# A nanobody against a Helicobacter rhodanese domain-containing protein

The starting design was a 122-residue nanobody that sat against a mostly helical patch of a rhodanese domain-containing protein from Helicobacter, making most of its contacts through CDR2 and the adjoining framework. All structures and binding changes described here were computed, not observed in an experiment.

Target sequence: MQYYGKNYKSLAKAVYKEDLKDILENEEWICVDIRMPEDFRRGHLRGARNITTQEELQEVLNQDKKILINCYLGHSASLLGTDLVEAGYLNIYYLDEAVANCL

Starting nanobody: DVQLVESGGGLVQPGGSLRLSCAASGFPVNSRLMGWFRQAPGKEREFIGAIFPRSGIVFYAVSVKGRFTISRDNSKNTLYLQMNSLRPEDTAVYYCAAPVRKGGLLTGKLYWGQGTLVTVSS

Here is the predicted structure of the unmutated complex.
């Protein structure tokens, strides 16, 4: 097994602020924000979806696209990334930075 | 030898609360995806929500989001379902489940508990 990430380790592949220009507004990607809705409304990555239910998560996982997960700081996203890779999902990425620094 | 045992069901008035427990043996509750399901009389078993092992992140079915909370206590090896604002349509037998395959999803083969009955009635 190979782990990724400079700040938080994950089986999912790490993404950094400099990568976002190629990911945001790219139809090959879906950006998922797992923060609380109140914080999502205050600011989020362009085009990100605030995923809060299993139906929403499964809909995203069923699409044949690369999935970028962000939380507040990267830690929860890194752990969920590992959970999803272990469950067999191959195109899982996480933002290994505080999302506030990427707005 | 995997075993799941639910408890805490009972009769409750609409608007009331109940907390269900699922005692697990044979594996740590934080080592697998775990979930709650329910089955009302004459209906198919319905997914309620799941907790991911490493992250502890919970995703709920739309029908219960905001009213039900899934949690676990790793020291007691127990999964919980806190049910608030109960309605008559929440009447069902409630089951906890875990995948037979380590790393599996709740869409494959599952270990099941025996179920615990929740009745919401005036």
């Amino acid at each position: 097994m190979q782990y990724y990430g400079k700040n938080y380790k994950s089986l999912a592949k790490a993404v950094y602020k400099e990568d976002l220009k190629d990911i945001l507004e790219n139809e090959e990607w879906i950006c998922v924000d797992i923060r609380m809705p109140e914080d999502f409304r205050r600011g989020h990555l362009r085009g990100a979806r605030n995923i809060t239910t299993q139906e929403e998560l499964q809909e995203v996982l069923n699409q044949d696209k690369k999935i970028l997960i962000n939380c507040y700081l990267g830690h929860s996203a890194s752990l969920l990334g590992t959970d999803l890779v272990e469950a067999g999902y191959l195109n899982i990425y996480y933002l290994d930075e505080a999302v506030a620094n990427c707005l | 030898d995997v075993q799941l045992v639910e408890s805490g069901g009972g009769l409750v008035q609409p608007g009331g609360s109940l907390r269900l427990s699922c005692a697990a043996s044979g594996f740590p509750v934080n080592s697998r995806l775990m979930g709650w399901f329910r089955q009302a009389p004459g209906k198919e078993r319905e997914f309620i929500g799941a907790i991911f092992p490493r992250s502890g992140i919970v995703f709920y079915a739309v029908s219960v989001k905001g009213r039900f909370t899934i949690s676990r206590d790793n020291s007691k090896n127990t999964l919980y379902l806190q049910m608030n604002s109960l309605r008559p349509e929440d009447t069902a037998v409630y089951y906890c489940a875990a995948p037979v395959r380590k790393g599996g999803l709740l869409t494959g083969k599952l270990y099941w508990g025996q179920g615990t009955l929740v009745t919401v009635s005036s």

Numbering runs sequentially along each chain, with no antibody scheme. In CDR2, F52 lay against target L57, L80, D83 and L84, while P53, R54 and S55 gathered around target D83. Binder I57 touched target L80, and binder F59 covered target I51, T53, Q54 and L57. The framework met the target's T52 to E55 stretch, and L105 of CDR3 rested on target A87 and Y89. Each candidate changed the binder of the current lead, meaning the best design up to that point.

## CDR2 and the helix around target D83

The first candidate, R54I, gave a large predicted gain. The arginine had lain along target T82 and D83 and formed a salt bridge with target E86. Isoleucine gave up that bridge, kept the other contacts, including the backbone hydrogen bond to D83, and reached target L79. Binder F59 also picked up target L80. Nonpolar packing on this helix was apparently worth more than the charge pair, and this candidate became the current lead.

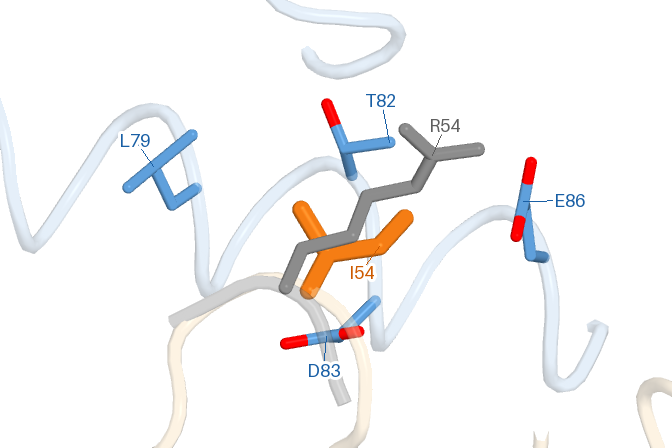
R54I beside target L79, T82, D83 and E86, with the old side chain gray, the new one orange and target residues blue. The close-ups each come from a single predicted structure, whose polar contacts are dashed; the text follows the consensus of the predictions, so the two can differ.

With F59D and L105Y together, computed binding went down sharply. The variant could not be placed reliably, so its contacts are unknown. A carboxylate would probably be a poor substitute for a ring lying against target I51, L57 and L80, though the tyrosine in CDR3 may have contributed.

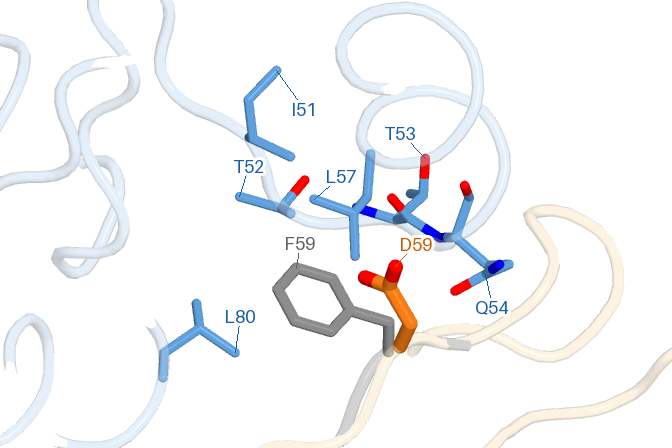
F59D overlaid on the earlier pose, among target I51, T52, T53, Q54, L57 and L80.

Pairing I54K with I57V made predicted binding much weaker. Lysine restored the salt bridge to target E86 but no longer packed against target D83, while the smaller valine still touched target L80. The two effects could not be separated, but the bridge was again no guarantee of a better design.

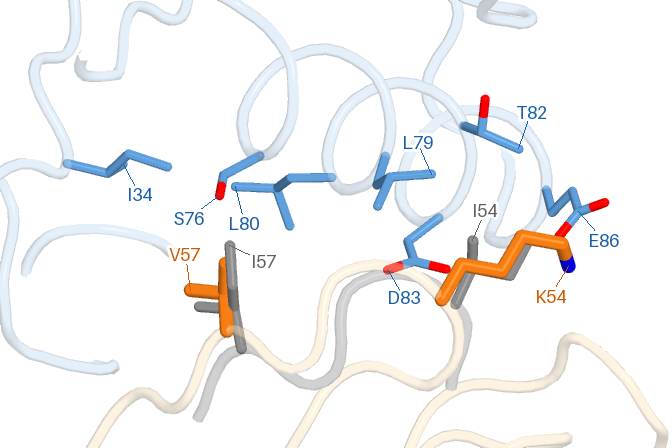
I54K and I57V with target I34, S76, L79, L80, T82, D83 and E86.

I54R combined with T107P brought a large predicted loss. Arginine regained its bridge to target E86, this time while also touching target L79, and binder position 107 had no consistent contact before or after. Given the first comparison, the return of arginine could account for the loss, leaving the proline's effect unknown.

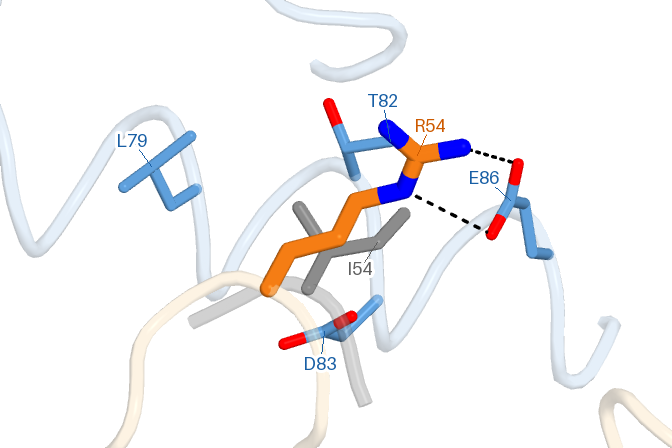
I54R next to target L79, T82, D83 and E86.

The combination of P53A and I54D was predicted to be strongly deleterious. Both original residues had leaned on target D83, and no dependable binding mode emerged without them. Aspartate may have been repelled by target D83 and E86, and removing the proline may have loosened the loop.

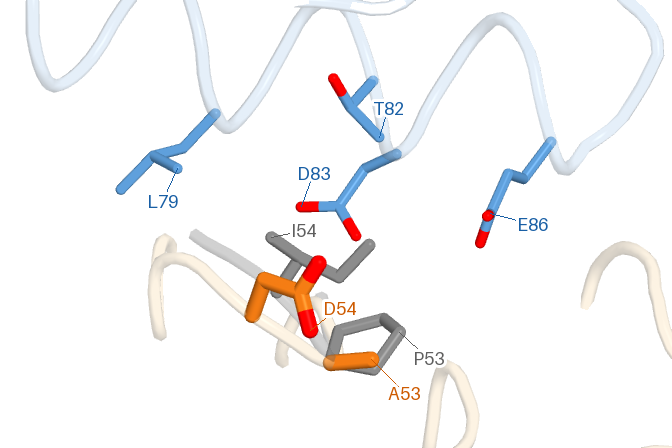
P53A and I54D superposed on the earlier pose, near target L79, T82, D83 and E86.

Computed binding fell steeply for S55K with I57L. The serine had fitted against target L79 and L80 while hydrogen bonding to target D83 through both backbone and side chain. The variant's placement was uncertain. Lysine could in principle pair with an aspartate but was perhaps too long here, and leucine may have fitted target L80 differently.

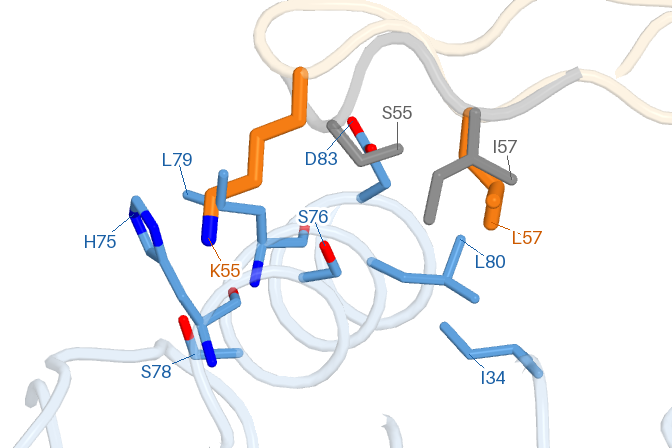
S55K and I57L on the earlier pose, with target residues including S76, L79, L80 and D83.

## The CDR3 edge near target Y89

L105M was predicted to be neutral. Leucine had touched target A87 and Y89, whereas methionine touched only A87, which suggests that the Y89 contact mattered little. The current lead kept its leucine.

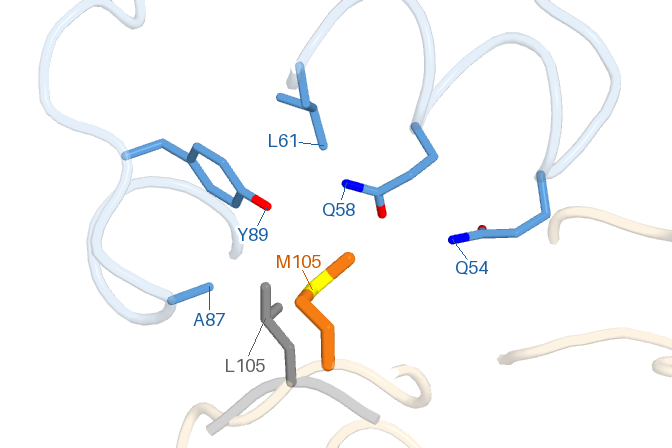
L105M with target Q54, Q58, L61, A87 and Y89.

## The nonpolar patch around target L80

On its own, F52N produced a large predicted loss. The phenyl ring had spanned target L57, L80 and L84 as well as D83, and with asparagine the nanobody found no well-defined position. A short polar amide presumably could not cover that cluster of leucines.

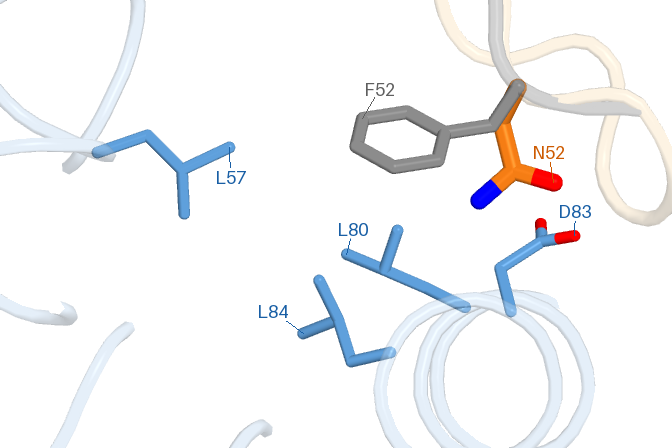
F52N overlaid on the earlier pose, facing target L57, L80, D83 and L84.

Predicted binding was far weaker after I57W. Isoleucine had made a compact contact with target L80, and the tryptophan variant gave no trustworthy complex. Since both residues are hydrophobic, the indole's size or shape was the likelier problem.

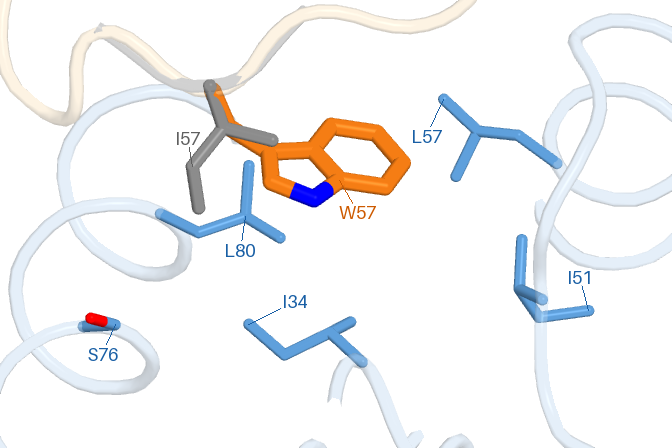
I57W among target I34, I51, L57, S76 and L80.

A candidate carrying F52Y and F59T sent computed binding down a long way. Both phenylalanines had rested on target L57 and L80, and where their replacements would sit remained unresolved. Tyrosine may have pushed a hydroxyl into nonpolar surroundings, threonine may have left too much surface uncovered, or both.

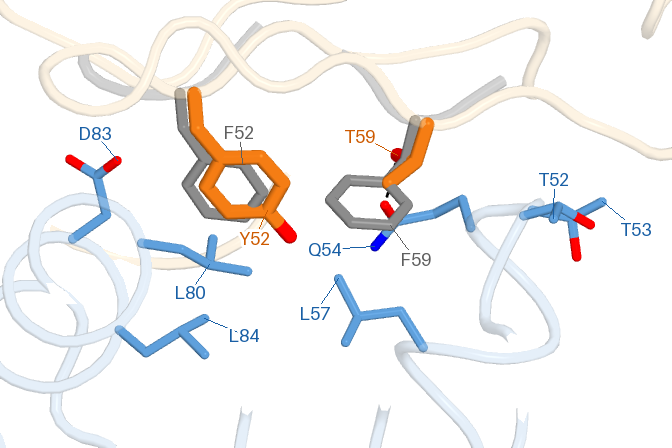
F52Y and F59T with target T52, T53, Q54, L57, L80, D83 and L84.

## CDR3 and the helix end at target A87

P99V together with R101G made predicted binding stronger. Neither position held a persistent contact with the target before or after, but nearby binder G103 gained a backbone-to-backbone hydrogen bond with target A87. The effect was probably indirect, with a less constrained CDR3 settling against the helix end, and neither change can be credited alone. Both joined I54 in the current lead.

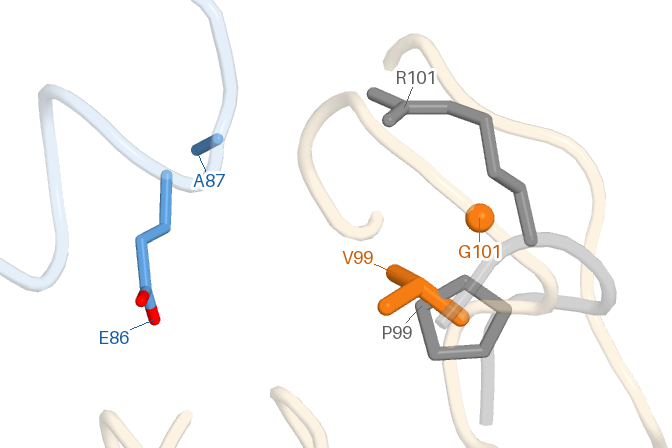
P99V and R101G with target E86 and A87.

## Both loops along the target helices

I54Y led to a predicted loss. In the current lead, isoleucine packed against target L79 and D83. Tyrosine kept the backbone hydrogen bond but shifted its packing from D83 to target T82. Binder S55 and I57 both came off target L80, with I57 now touching target S76, and binder V62 lost its packing on target E55. The larger ring seems to have disturbed the seating of its neighbours.

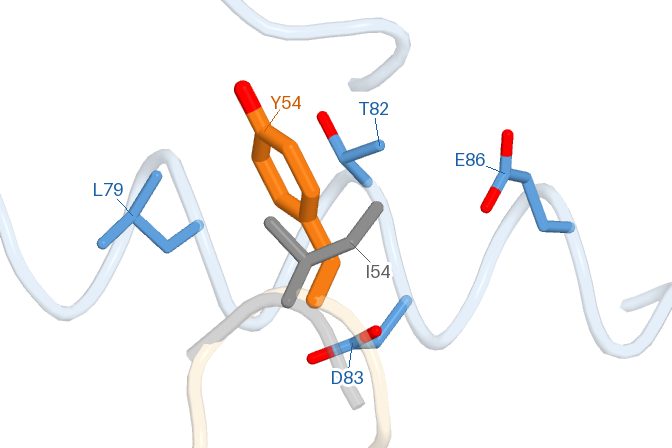
I54Y beside target L79, T82, D83 and E86.

Introducing P53N and G103R was predicted to be highly deleterious. Proline had sat against target D83, whereas asparagine only grazed D83 and E86. Arginine lost the glycine's backbone bond to target A87 and hardly reached that residue. Each loop had therefore given up a contact, and either could explain the result.

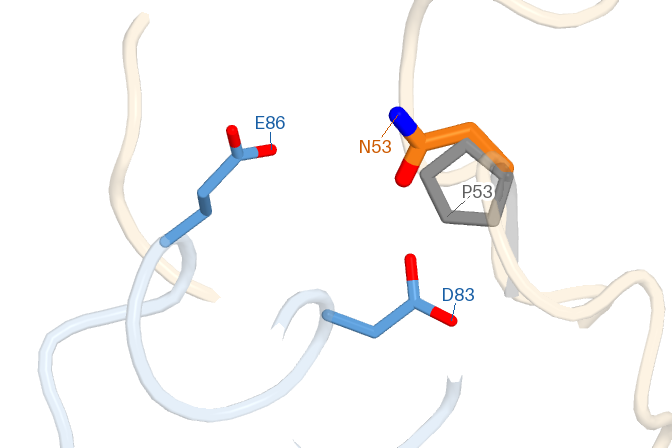
P53N near target D83 and E86.

For P53L with F59K, computed binding dropped heavily. No convincing arrangement of the complex was found. The changes removed the proline at target D83 and put a charge where the ring had covered target I51, L57 and L80, both plausible costs.

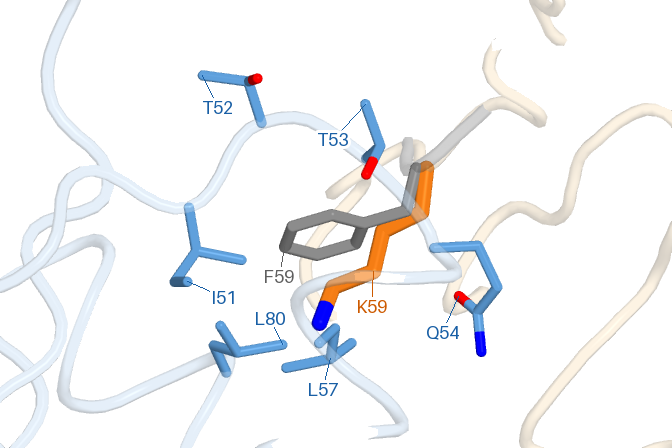
F59K superposed on the earlier pose, with target I51, T52, T53, Q54, L57 and L80.

F59M plus K102H gave a large predicted loss. Methionine retained target T53, Q54 and L57 but not I51 or L80. Histidine preserved the hydrogen bond that lysine had made to the backbone of target E86. The contacts point toward reduced coverage at binder position 59, although losing the lysine's charge could also have mattered.

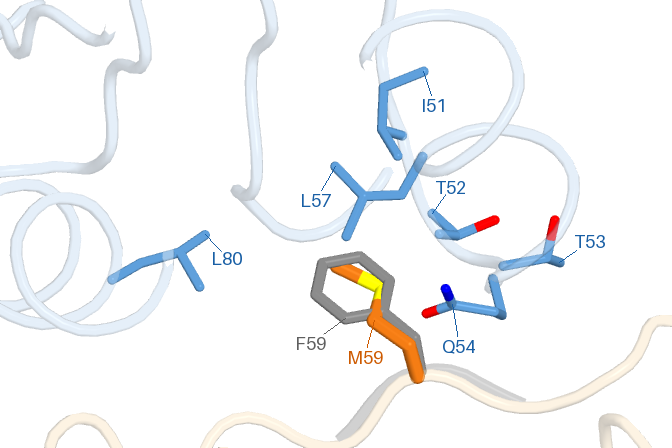
F59M against target I51, T52, T53, Q54, L57 and L80.

Predicted binding became much weaker when S55W was combined with K102I. The variant had no reliable placement to inspect. Tryptophan was probably too bulky for the serine's niche by target L79, L80 and D83, and an isoleucine side chain cannot donate a hydrogen bond to the backbone of target E86.

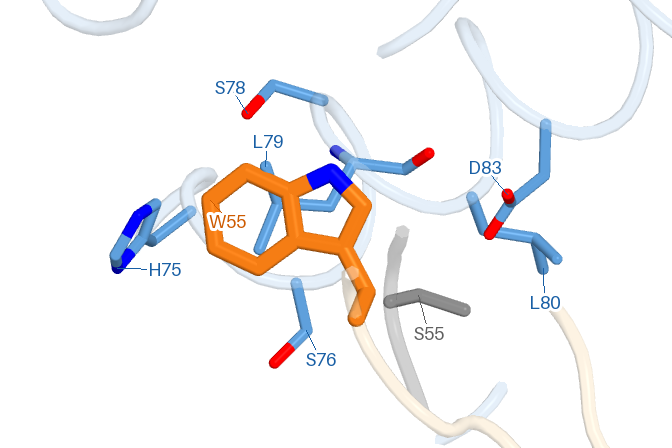
S55W on the earlier pose, among target H75, S76, S78, L79, L80 and D83.

With I54T alone, computed binding went down. Threonine kept the contact with target L79 and the backbone bond to target D83, but exchanged packing on D83 for a further hydrogen bond. That bond may not have repaid the cost of stripping water from the polar groups and losing nonpolar surface.

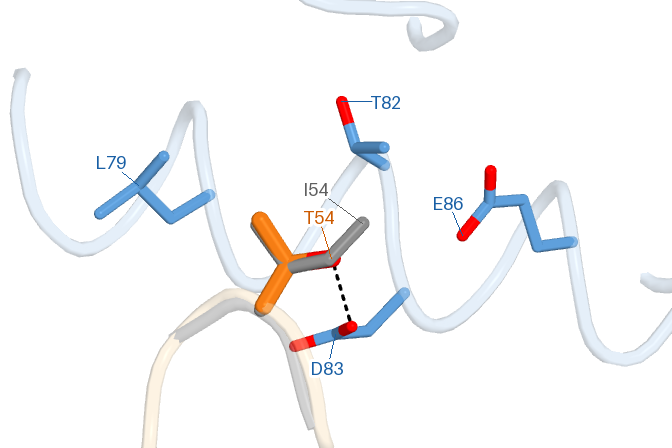
I54T next to target L79, T82, D83 and E86.

## The surface around target Q54

The single change F59R was predicted to be severely deleterious. Phenylalanine had stretched from target I51, T53 and Q54 across to L57 and L80, and the arginine variant could not be positioned with any certainty. Arginine has the length and a flat end, but its charge likely suited this surface poorly.

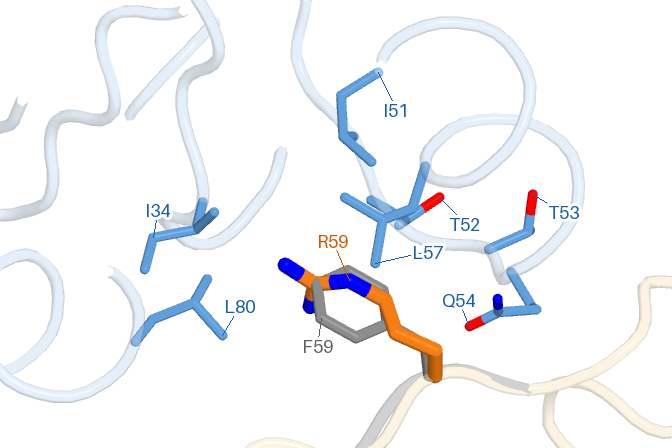
F59R overlaid on the earlier pose, with target I34, I51, T52, T53, Q54, L57 and L80.

V99P with L105I resulted in weaker predicted binding. Neither position had a lasting target contact in the current lead or the variant, and binder L106 actually gained one with target Q54, so the contacts do not explain the loss. Restoring the proline may have altered the shape of CDR3, but that change was not tested alone.

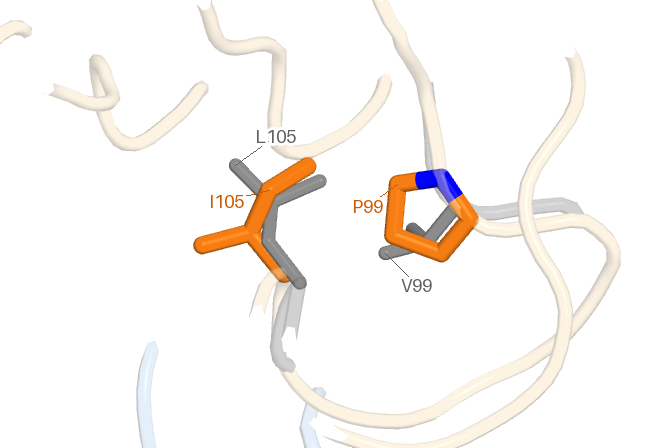
V99P and L105I in the binder, with no target residue close enough to be drawn.

## The whole interface

The best design of the series carried R54I, P99V and R101G. Its predicted binding was much stronger than that of the start, and its interface was modelled with confidence.

Final nanobody: DVQLVESGGGLVQPGGSLRLSCAASGFPVNSRLMGWFRQAPGKEREFIGAIFPISGIVFYAVSVKGRFTISRDNSKNTLYLQMNSLRPEDTAVYYCAAVVGKGGLLTGKLYWGQGTLVTVSS

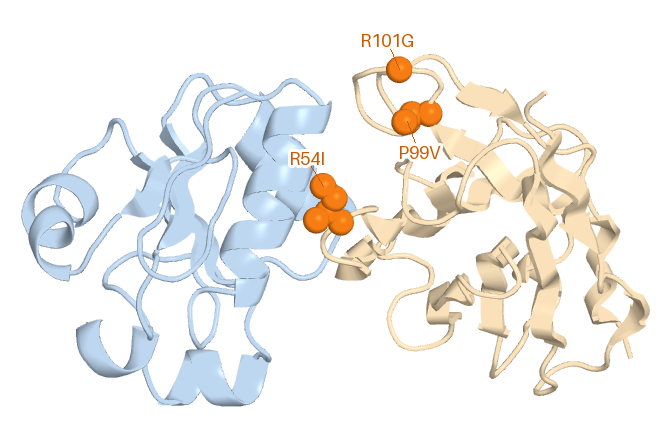
The final complex, with the target pale blue, the binder pale orange and side chains that differ from the start as orange spheres.

The predictions favor a binder that covers the target's nonpolar patch at L57 and L80 while hydrogen bonding to target D83. In CDR2, that meant phenylalanine at 52 and 59, a compact aliphatic residue such as isoleucine at 54 and 57, and a small hydrogen-bonding serine at 55, with proline at 53. The evidence for P53 and S55 is less direct, since they were only changed alongside other positions.

Around that core, the favored design kept framework F47, Y60, V62 and K65 against target T53 to E55. Its CDR3, carrying V99 and G101, bonded to the backbone of target E86 and A87 through K102 and G103, while binder position 105 appeared peripheral.

The predictions argue against charged or smaller replacements for the two CDR2 phenylalanines, against bulky residues at binder positions 55 and 57, and against trading the isoleucine at 54 for an aromatic ring, an extra hydrogen bond or a salt bridge to target E86.